# Designing a minibinder against a DUF3793 family protein

The target is a DUF3793 family protein, or possibly one domain of it.

Target sequence: MHNFLNSEKKSISEEAVVLHCSPTMAGLKTGSLFSCPVEDSEMLAEGIRSLNGHLVPRGIRLVPLRVTEQRALIYMYRPGRLKRDLSDRTAERILSERDYPVKQTEKCIVELARRLNGEEAFPHEIGLFLGYPPEDVDAFIKNGAAGEKCIGMWKVYGDVETAKCKFAQYKKCTHLYCEAFQKYHSFDRLIVGLS

Starting binder sequence: SIEKEIKMKKILKYAKIAYDFFMKSEDVPDEIKEKAKELYEKVKKYYEEGDLEKLRKAAKEAIYFIEDNSPGMEAEYIAINDKL

Predicted complex (target, then binder):
């Protein structure tokens, strides 16, 4: 019985997903991203399959975007919500300027993964896949660390009050989800089934 | 040597960014924050000693620990790790 985080045990697991992806599991956020240790590739694949057994019926996907010998970059998303997010005028422009197949949502994820696995610069447009406001992603790409109004889960250049509300909402969701998981150990009950 | 110093300053800079953000989190138990502090002190120690290889390893250990224990700046943490 363990009620606290443990630095040596953060390979892919229900606990790791709850810690990192709760707002997406709760239907509050488009997607979540985290890295985890890789013990071996077959265990990673099996863990992802097991988690998707719970997630896919609820309209959520969990996919590895990049796997090295040491770490995997794991992406959880809601396909329906992502499609709506990427239809935003600013999001479409950012992705079209970077030659993404913007009207084919799943192909955009494939292209993102290709860029993460290549020798290209880090694709900061990844924020669009996580539900970050397109205005903030655009400004970050153009300006980097300069000019942000505040920092939370992402650097805010636009609407500070809306962003702070989301940061607080996501933080509270993560806290409640971690507590519920520690108490009840029921991953399935934490998944909100709307897309 | 100048190239080495530039690399070491960059590594320390990115480790500090991740560490400072993590230590502001209210969701992380004090025990976990104490471990992160311990790891970050090791980063500073190897920076002061001028040992690039130990610095790189200590910074990766600290950043991976922070990533494993924080839902923080998702894309920023991954971008930092790619640079180490």
């Amino acid at each position: 019985m363990h009620n606290f985080l443990n630095s040596e045990k953060k390979s892919i697991s229900e606990e790791a997903v709850v810690l990192h992806c709760s707002p997406t599991m709760a239907g509050l956020k488009t997607g979540s991203l985290f890295s985890c240790p890789v013990e071996d590739s077959e265990m990673l694949a099996e863990g992802i399959r097991s988690l998707n057994g719970h997630l896919v019926p609820r309209g959520i996907r969990l996919v590895p975007l990049r796997v090295t010998e040491q770490r995997a970059l794991i992406y959880m998303y809601r396909p329906g919500r992502l499609k709506r997010d990427l239809s935003d005028r600013t999001a479409e422009r950012i992705l079209s300027e970077r030659d993404y197949p913007v009207k084919q949502t799943e192909k955009c994820i494939v292209e993102l993964a290709r860029r993460l696995n290549g020798e290209e610069a880090f694709p900061h447009e990844i924020g669009l896949f996580l539900g970050y406001p397109p205005e903030d992603v655009d400004a970050f790409i153009k300006n980097g660390a300069a000019g942000e109004k505040c920092i939370g889960m992402w650097k805010v250049y636009g609407d500070v009050e809306t962003a702070k509300c989301k940061f607080a909402q996501y933080k509270k969701c993560t806290h409640l989800y971690c507590e519920a998981f520690q108490k009840y150990h029921s991953f399935d009950r934490l998944i909100v089934g709307l897309s | 040597s100048i190239e080495k110093e530039i690399k070491m300053k960059k590594i320390l800079k990115y480790a500090k960014i991740a560490y400072d953000f993590f230590m502001k989190s209210e969701d992380v138990p004090d025990e976990i924050k104490e471990k992160a502090k311990e790891l970050y002190e090791k980063v500073k120690k190897y920076y002061e000693e001028g040992d690039l290889e130990k610095l790189r390893k200590a910074a990766k250990e600290a950043i991976y620990f922070i990533e494993d224990n924080s839902p923080g700046m998702e894309a920023e943490y991954i971008a930092i790790n790619d640079k180490l």

All structures and binding effects here are computed estimates that only experiments could confirm.

## The binder's acidic residues and their surroundings

Problem: How would changing the binder's proline 29 to valine, glutamate 67 to phenylalanine, aspartate 68 to glycine and alanine 79 to leucine affect the interaction?

Solution: It is predicted to weaken greatly, leaving no reliable binding pose. Originally, binder Glu67 and Asp68 both form salt bridges with target Arg71, and Glu67 hydrogen-bonds to target Ser35. Binder Pro29 and Ala79 rest against target Phe4 and Phe122, respectively. Losing both negative charges beside the arginine is a plausible cause, though no substitution is isolated. The starting design remains the baseline.

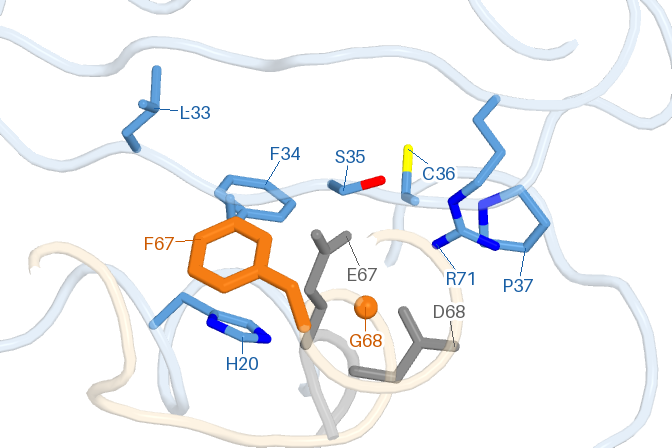
Binder aspartate 68 to glycine and glutamate 67 to phenylalanine near target His20, Ser35 and Arg71, with old side chains gray, new ones orange and target residues blue. The close-ups each come from a single predicted structure, whose polar contacts are dashed; the text counts only contacts that most of the models share.

Problem: Gain, loss or no change from glutamate 74 to isoleucine, glutamate 76 to phenylalanine and isoleucine 78 to alanine?

Solution: A predicted loss, with an uncertain pose. In the baseline, binder Glu74 pairs with target Lys29 and hydrogen-bonds to target Tyr132 and the Leu33 backbone, which an isoleucine side chain cannot do. Binder Ile78 lies against target Leu73 and Phe122, while binder Glu76 only grazes the target. Lost polar bonds or reduced packing could be responsible.

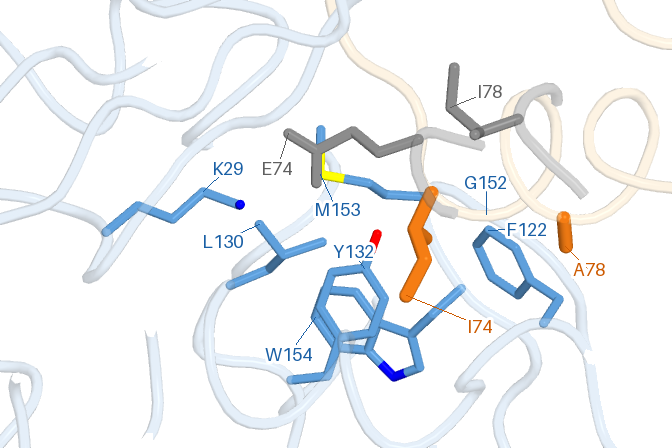
Binder glutamate 74 to isoleucine and isoleucine 78 to alanine, overlaid on the earlier pose, near target Lys29, Phe122 and Tyr132.

Problem: If I introduce aspartate 68 to glutamate, proline 71 to threonine, glutamate 74 to arginine and alanine 75 to leucine, does binding go down?

Solution: Yes, predicted binding drops, and no dependable pose emerges. Arginine at binder position 74 would put a positive charge where glutamate meets target Lys29. Repulsion is one possibility, but the step also lengthens an acid paired with target Arg71 and replaces two lightly contacting residues.

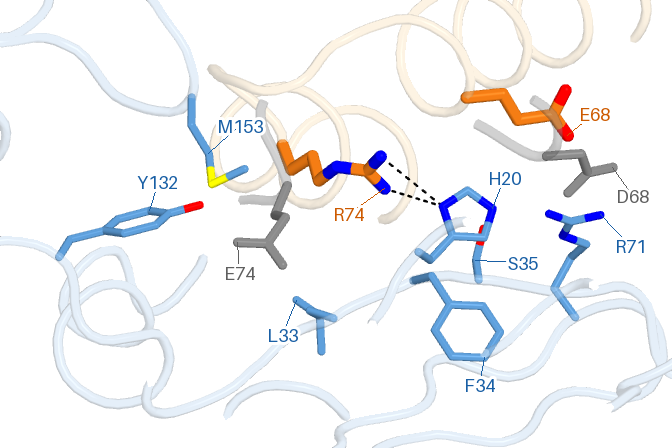
Binder glutamate 74 to arginine and aspartate 68 to glutamate near target Leu33, Arg71 and Tyr132.

Problem: What happens to affinity when aspartate 27 to histidine is introduced?

Solution: Predicted affinity falls, and the binder's placement becomes unclear. Binder Asp27 sits in a loop against target Lys171. Histidine is bulkier and lacks the negative charge, so it probably suits this lysine less well.

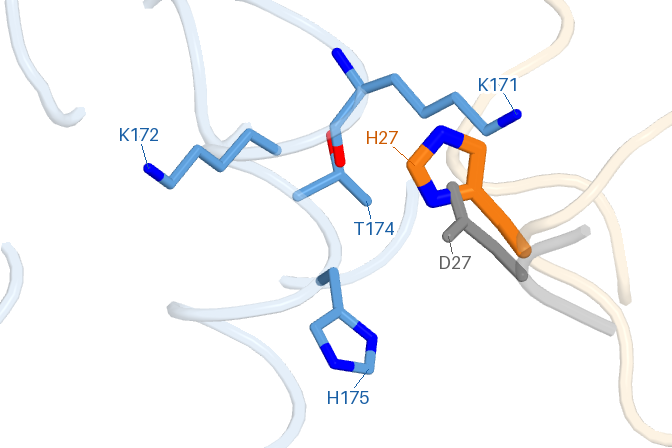
Binder aspartate 27 to histidine, overlaid on the earlier pose, near target Lys171 and His175.

Problem: Is the effect of proline 29 to isoleucine, aspartate 68 to asparagine, glutamate 74 to tyrosine and aspartate 82 to glutamate positive, negative or null?

Solution: Strongly negative in the prediction, without a trustworthy pose. Binder positions 68 and 74 lose the charges that pair with target Arg71 and Lys29, which may account for it. However, the residues facing target Phe4 and Arg66 change too. The baseline is still the starting design.

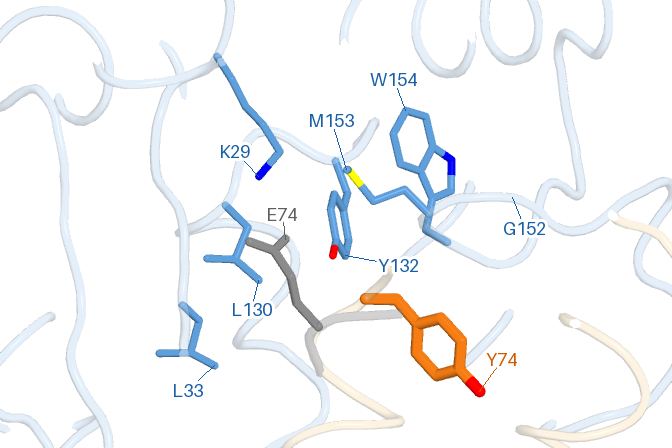
Binder glutamate 74 to tyrosine near target Lys29, Leu33, Leu130 and Tyr132.

## The loop after helix 3 and neighbouring contacts

Problem: Are isoleucine 2 to lysine, proline 71 to isoleucine and asparagine 81 to glutamate harmful or helpful together?

Solution: Very helpful, according to the prediction. Binder Pro71 only brushes the target, whereas Ile71 nestles against target Met1, Leu19 and Thr174, and binder Pro29 gains contact with target Leu5. Binder Glu81 just reaches target Arg66, and position 2 has no lasting contact before or after. Better hydrophobic packing at 71 is the likeliest explanation, though it is not tested alone. All three substitutions enter the baseline.

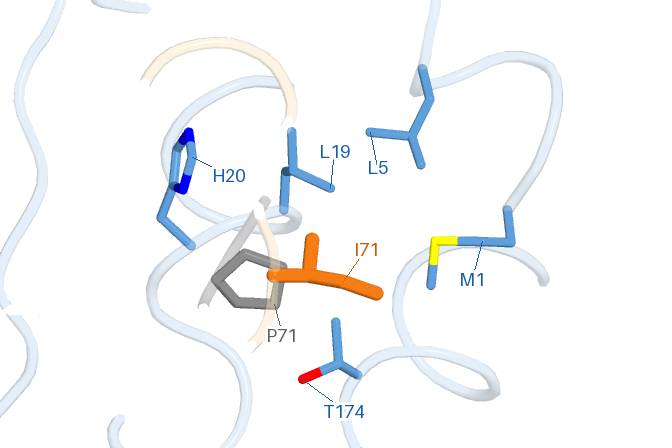
Binder proline 71 to isoleucine near target Met1, Leu5, Leu19 and Thr174.

Problem: How would aspartate 27 to glutamine, tyrosine 64 to tryptophan, glutamate 76 to methionine and isoleucine 78 to alanine change the interaction?

Solution: They would weaken it sharply in the model, and the pose shifts. Binder Asp27 forms a salt bridge with target Lys171 in this baseline, but neutral glutamine merely leans on it. Binder Ala78 loses the packing on target Leu73 and Phe122, and Met76 makes no stable contact. Binder Trp64 keeps target Arg71 and adds Gln70. The lost bridge and packing may both contribute, and the variant is discarded.

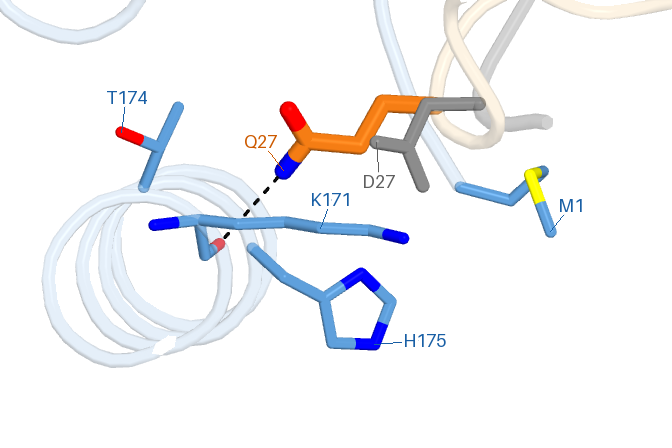
Binder aspartate 27 to glutamine near target Met1 and Lys171.

Problem: Gain, loss or no change from aspartate 68 to glutamate, isoleucine 71 to phenylalanine and aspartate 82 to phenylalanine?

Solution: A computed loss. Binder Glu68 keeps the bridge to target Arg71, but binder Phe71 gives up target Met1. Binder Phe82 trades a bridge with target Arg66 for packing on Arg66, Leu116 and Phe122. Elsewhere, binder Pro29 and Ile32 leave target Leu5. The new contacts apparently fail to compensate, so the baseline stands.

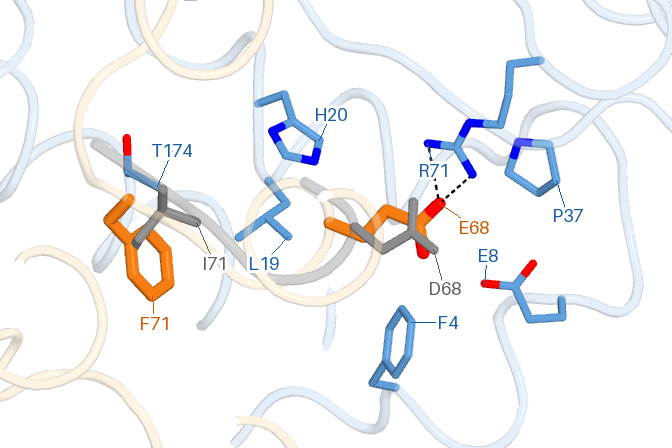
Binder aspartate 68 to glutamate and isoleucine 71 to phenylalanine near target Leu19, Arg71 and Thr174.

Problem: If I introduce methionine 73 to valine, does binding go down?

Solution: Yes, predicted binding drops steeply. Binder Met73 skims target Ile151, Gly152 and Met153, while valine reaches only Gly152. Binder Glu74 also loses target Met153, and binder Pro29 loses target His2. These modest changes hardly explain so large a drop; perhaps branched valine distorts the loop that positions Glu74.

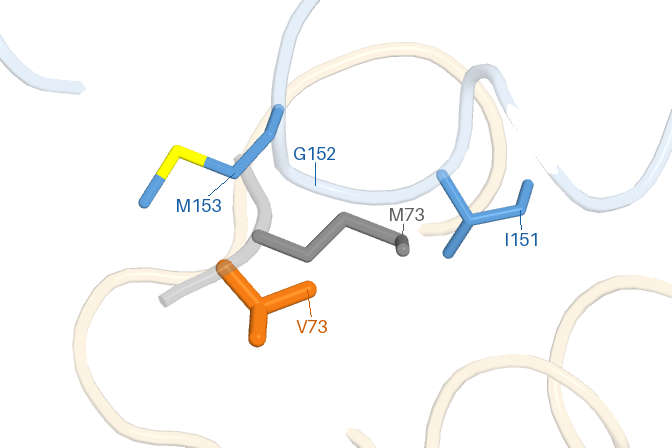
Binder methionine 73 to valine near target Ile151, Gly152 and Met153.

Problem: What happens to affinity when aspartate 68 to glutamate is introduced alone?

Solution: Predicted affinity falls sharply. The salt bridge to target Arg71 survives, and only binder Pro29's contact with target His2 disappears, so the contacts leave the result largely unexplained. Every variant with Glu68 fares worse, suggesting that length matters here as well as charge. The baseline keeps Asp68.

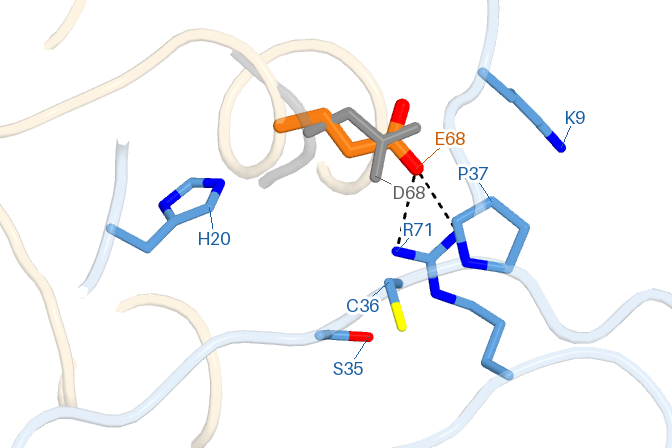
Binder aspartate 68 to glutamate near target His20, Pro37 and Arg71.

## Binder position 29 and helices 3 and 4

Problem: Is the effect of proline 29 to aspartate positive, negative or null?

Solution: Positive, by prediction. Binder Pro29 lies against target His2 and Leu5, whereas aspartate only grazes His2 and Asn3. A polar residue may be comfortable at this edge, but the lighter contact does not explain the gain. Asp29 joins the baseline.

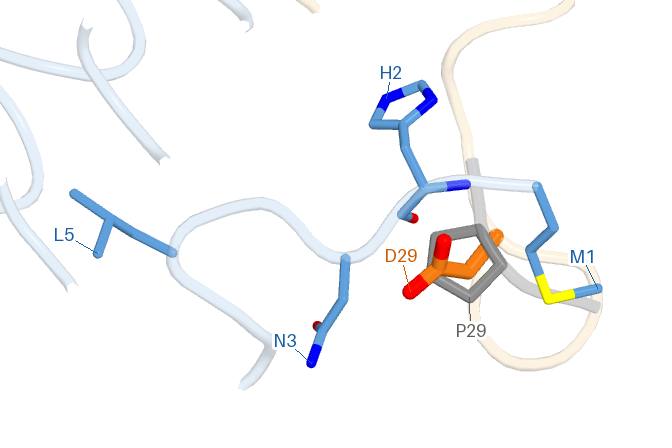
Binder proline 29 to aspartate near target His2, Asn3 and Leu5.

Problem: Are glutamate 67 to glutamine, serine 70 to alanine, isoleucine 71 to leucine and glutamate 76 to leucine harmful or helpful together?

Solution: Very harmful, the model suggests, and the binder moves. Binder position 67 loses target Ser35 and Arg71, and position 70 loses a backbone hydrogen bond to target His20. Binder Leu71 leaves target Leu19 and Thr174 and just brushes Met153, while Leu76 has no persistent partner. Neutralizing Glu67 may loosen the interface, but the shift prevents assigning blame. The baseline is unchanged.

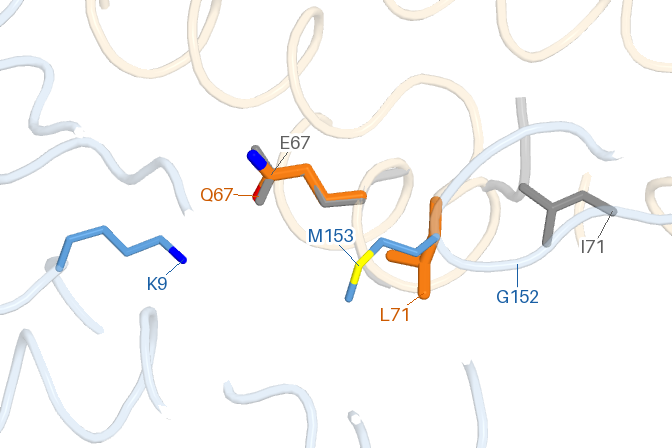
Binder isoleucine 71 to leucine and glutamate 67 to glutamine, with the old binder overlaid on the new pose, near target Lys9, Gly152 and Met153.

Problem: How would tyrosine 64 to tryptophan alone change the interaction?

Solution: It is expected to weaken it greatly. Binder Tyr64 hydrogen-bonds to target Gln70 and rests on target Arg71; tryptophan touches both but loses the bond. Binder Glu76 and Asp82 gain packing, but Ile71 loses target Thr174, and Ile78 loses target Leu73 and Phe122. In this baseline, the larger ring may unsettle packing elsewhere, so Tyr64 stays.

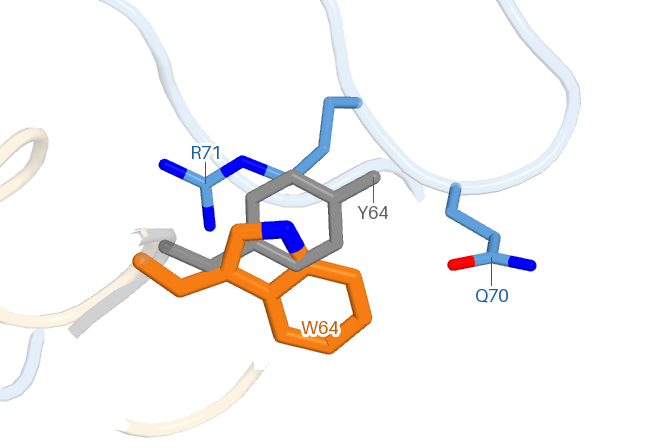
Binder tyrosine 64 to tryptophan beside target Gln70 and Arg71.

Problem: Gain, loss or no change from aspartate 29 to proline, tyrosine 64 to tryptophan, alanine 75 to valine and aspartate 82 to serine?

Solution: A predicted gain. Binder Val75 presses against target Phe122, Ile126 and Tyr132, which alanine only skims. Binder Ser82 gives up the bridge to target Arg66, and binder Glu81 takes it over. Binder Pro29 again meets target His2 and Leu5, and binder Ile71 swaps target Thr174 for Leu5. Trp64 touches the same residues as in the previous step, so its effect appears to depend on context. Valine filling a hydrophobic patch is a plausible but unisolated benefit. All four enter the baseline.

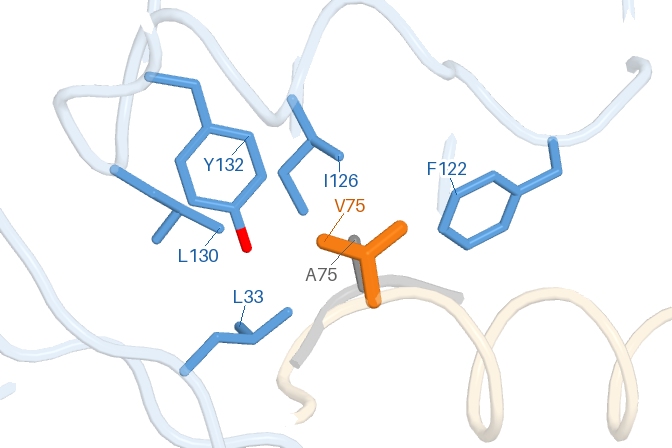
Binder alanine 75 to valine near target Phe122, Ile126 and Tyr132.

Problem: If I introduce glutamate 26 to tryptophan, glutamate 67 to arginine and isoleucine 71 to threonine, does binding go down?

Solution: Yes, predicted binding drops heavily. Binder Arg67 abandons target Ser35 and Arg71 for Phe34 and the Leu33 backbone. Binder Thr71 keeps target Leu19 but loses Met1 and Leu5, while binder Trp26 settles against target Lys171. Binder Pro29's packing and Glu81's bridge also vanish. Charge reversal and reduced hydrophobic contact probably outweigh the additions, and the baseline stands.

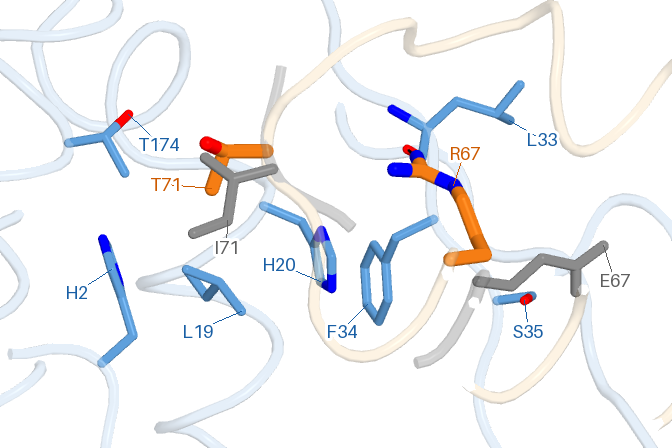
Binder glutamate 67 to arginine and isoleucine 71 to threonine near target Leu19, Leu33, Phe34 and Ser35.

## What the target wants from a binder

The best design is the baseline from step 14, predicted to bind far better than the start. It carries Lys2, Trp64, Ile71, Val75, Glu81 and Ser82, with Pro29 restored.

Final binder sequence: SKEKEIKMKKILKYAKIAYDFFMKSEDVPDEIKEKAKELYEKVKKYYEEGDLEKLRKAAKEAIWFIEDNSIGMEVEYIAIESKL

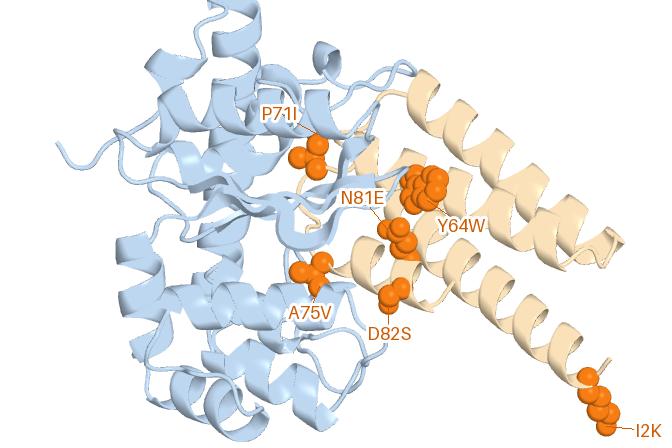
The whole final complex, with the target pale blue, the binder pale orange and side chains that differ from the start as orange spheres.

The predictions favor acids facing the target's basic residues: binder Asp27 at target Lys171, Glu67 and Asp68 at target Arg71, Glu74 at target Lys29, and an acid at 81 or 82 for target Arg66. They also favor branched hydrophobic side chains, with binder Ile71 against target Met1, Leu5 and Leu19, and Val75 and Ile78 around target Phe122. Much of this evidence comes from combined substitutions.

The predictions argue against removing the charges at binder positions 27, 67, 68 and 74, lengthening Asp68, shrinking Ile78 or replacing Met73 with valine. Binder position 29 accommodates proline or aspartate, while tryptophan at 64 appears in a favored design only alongside other changes.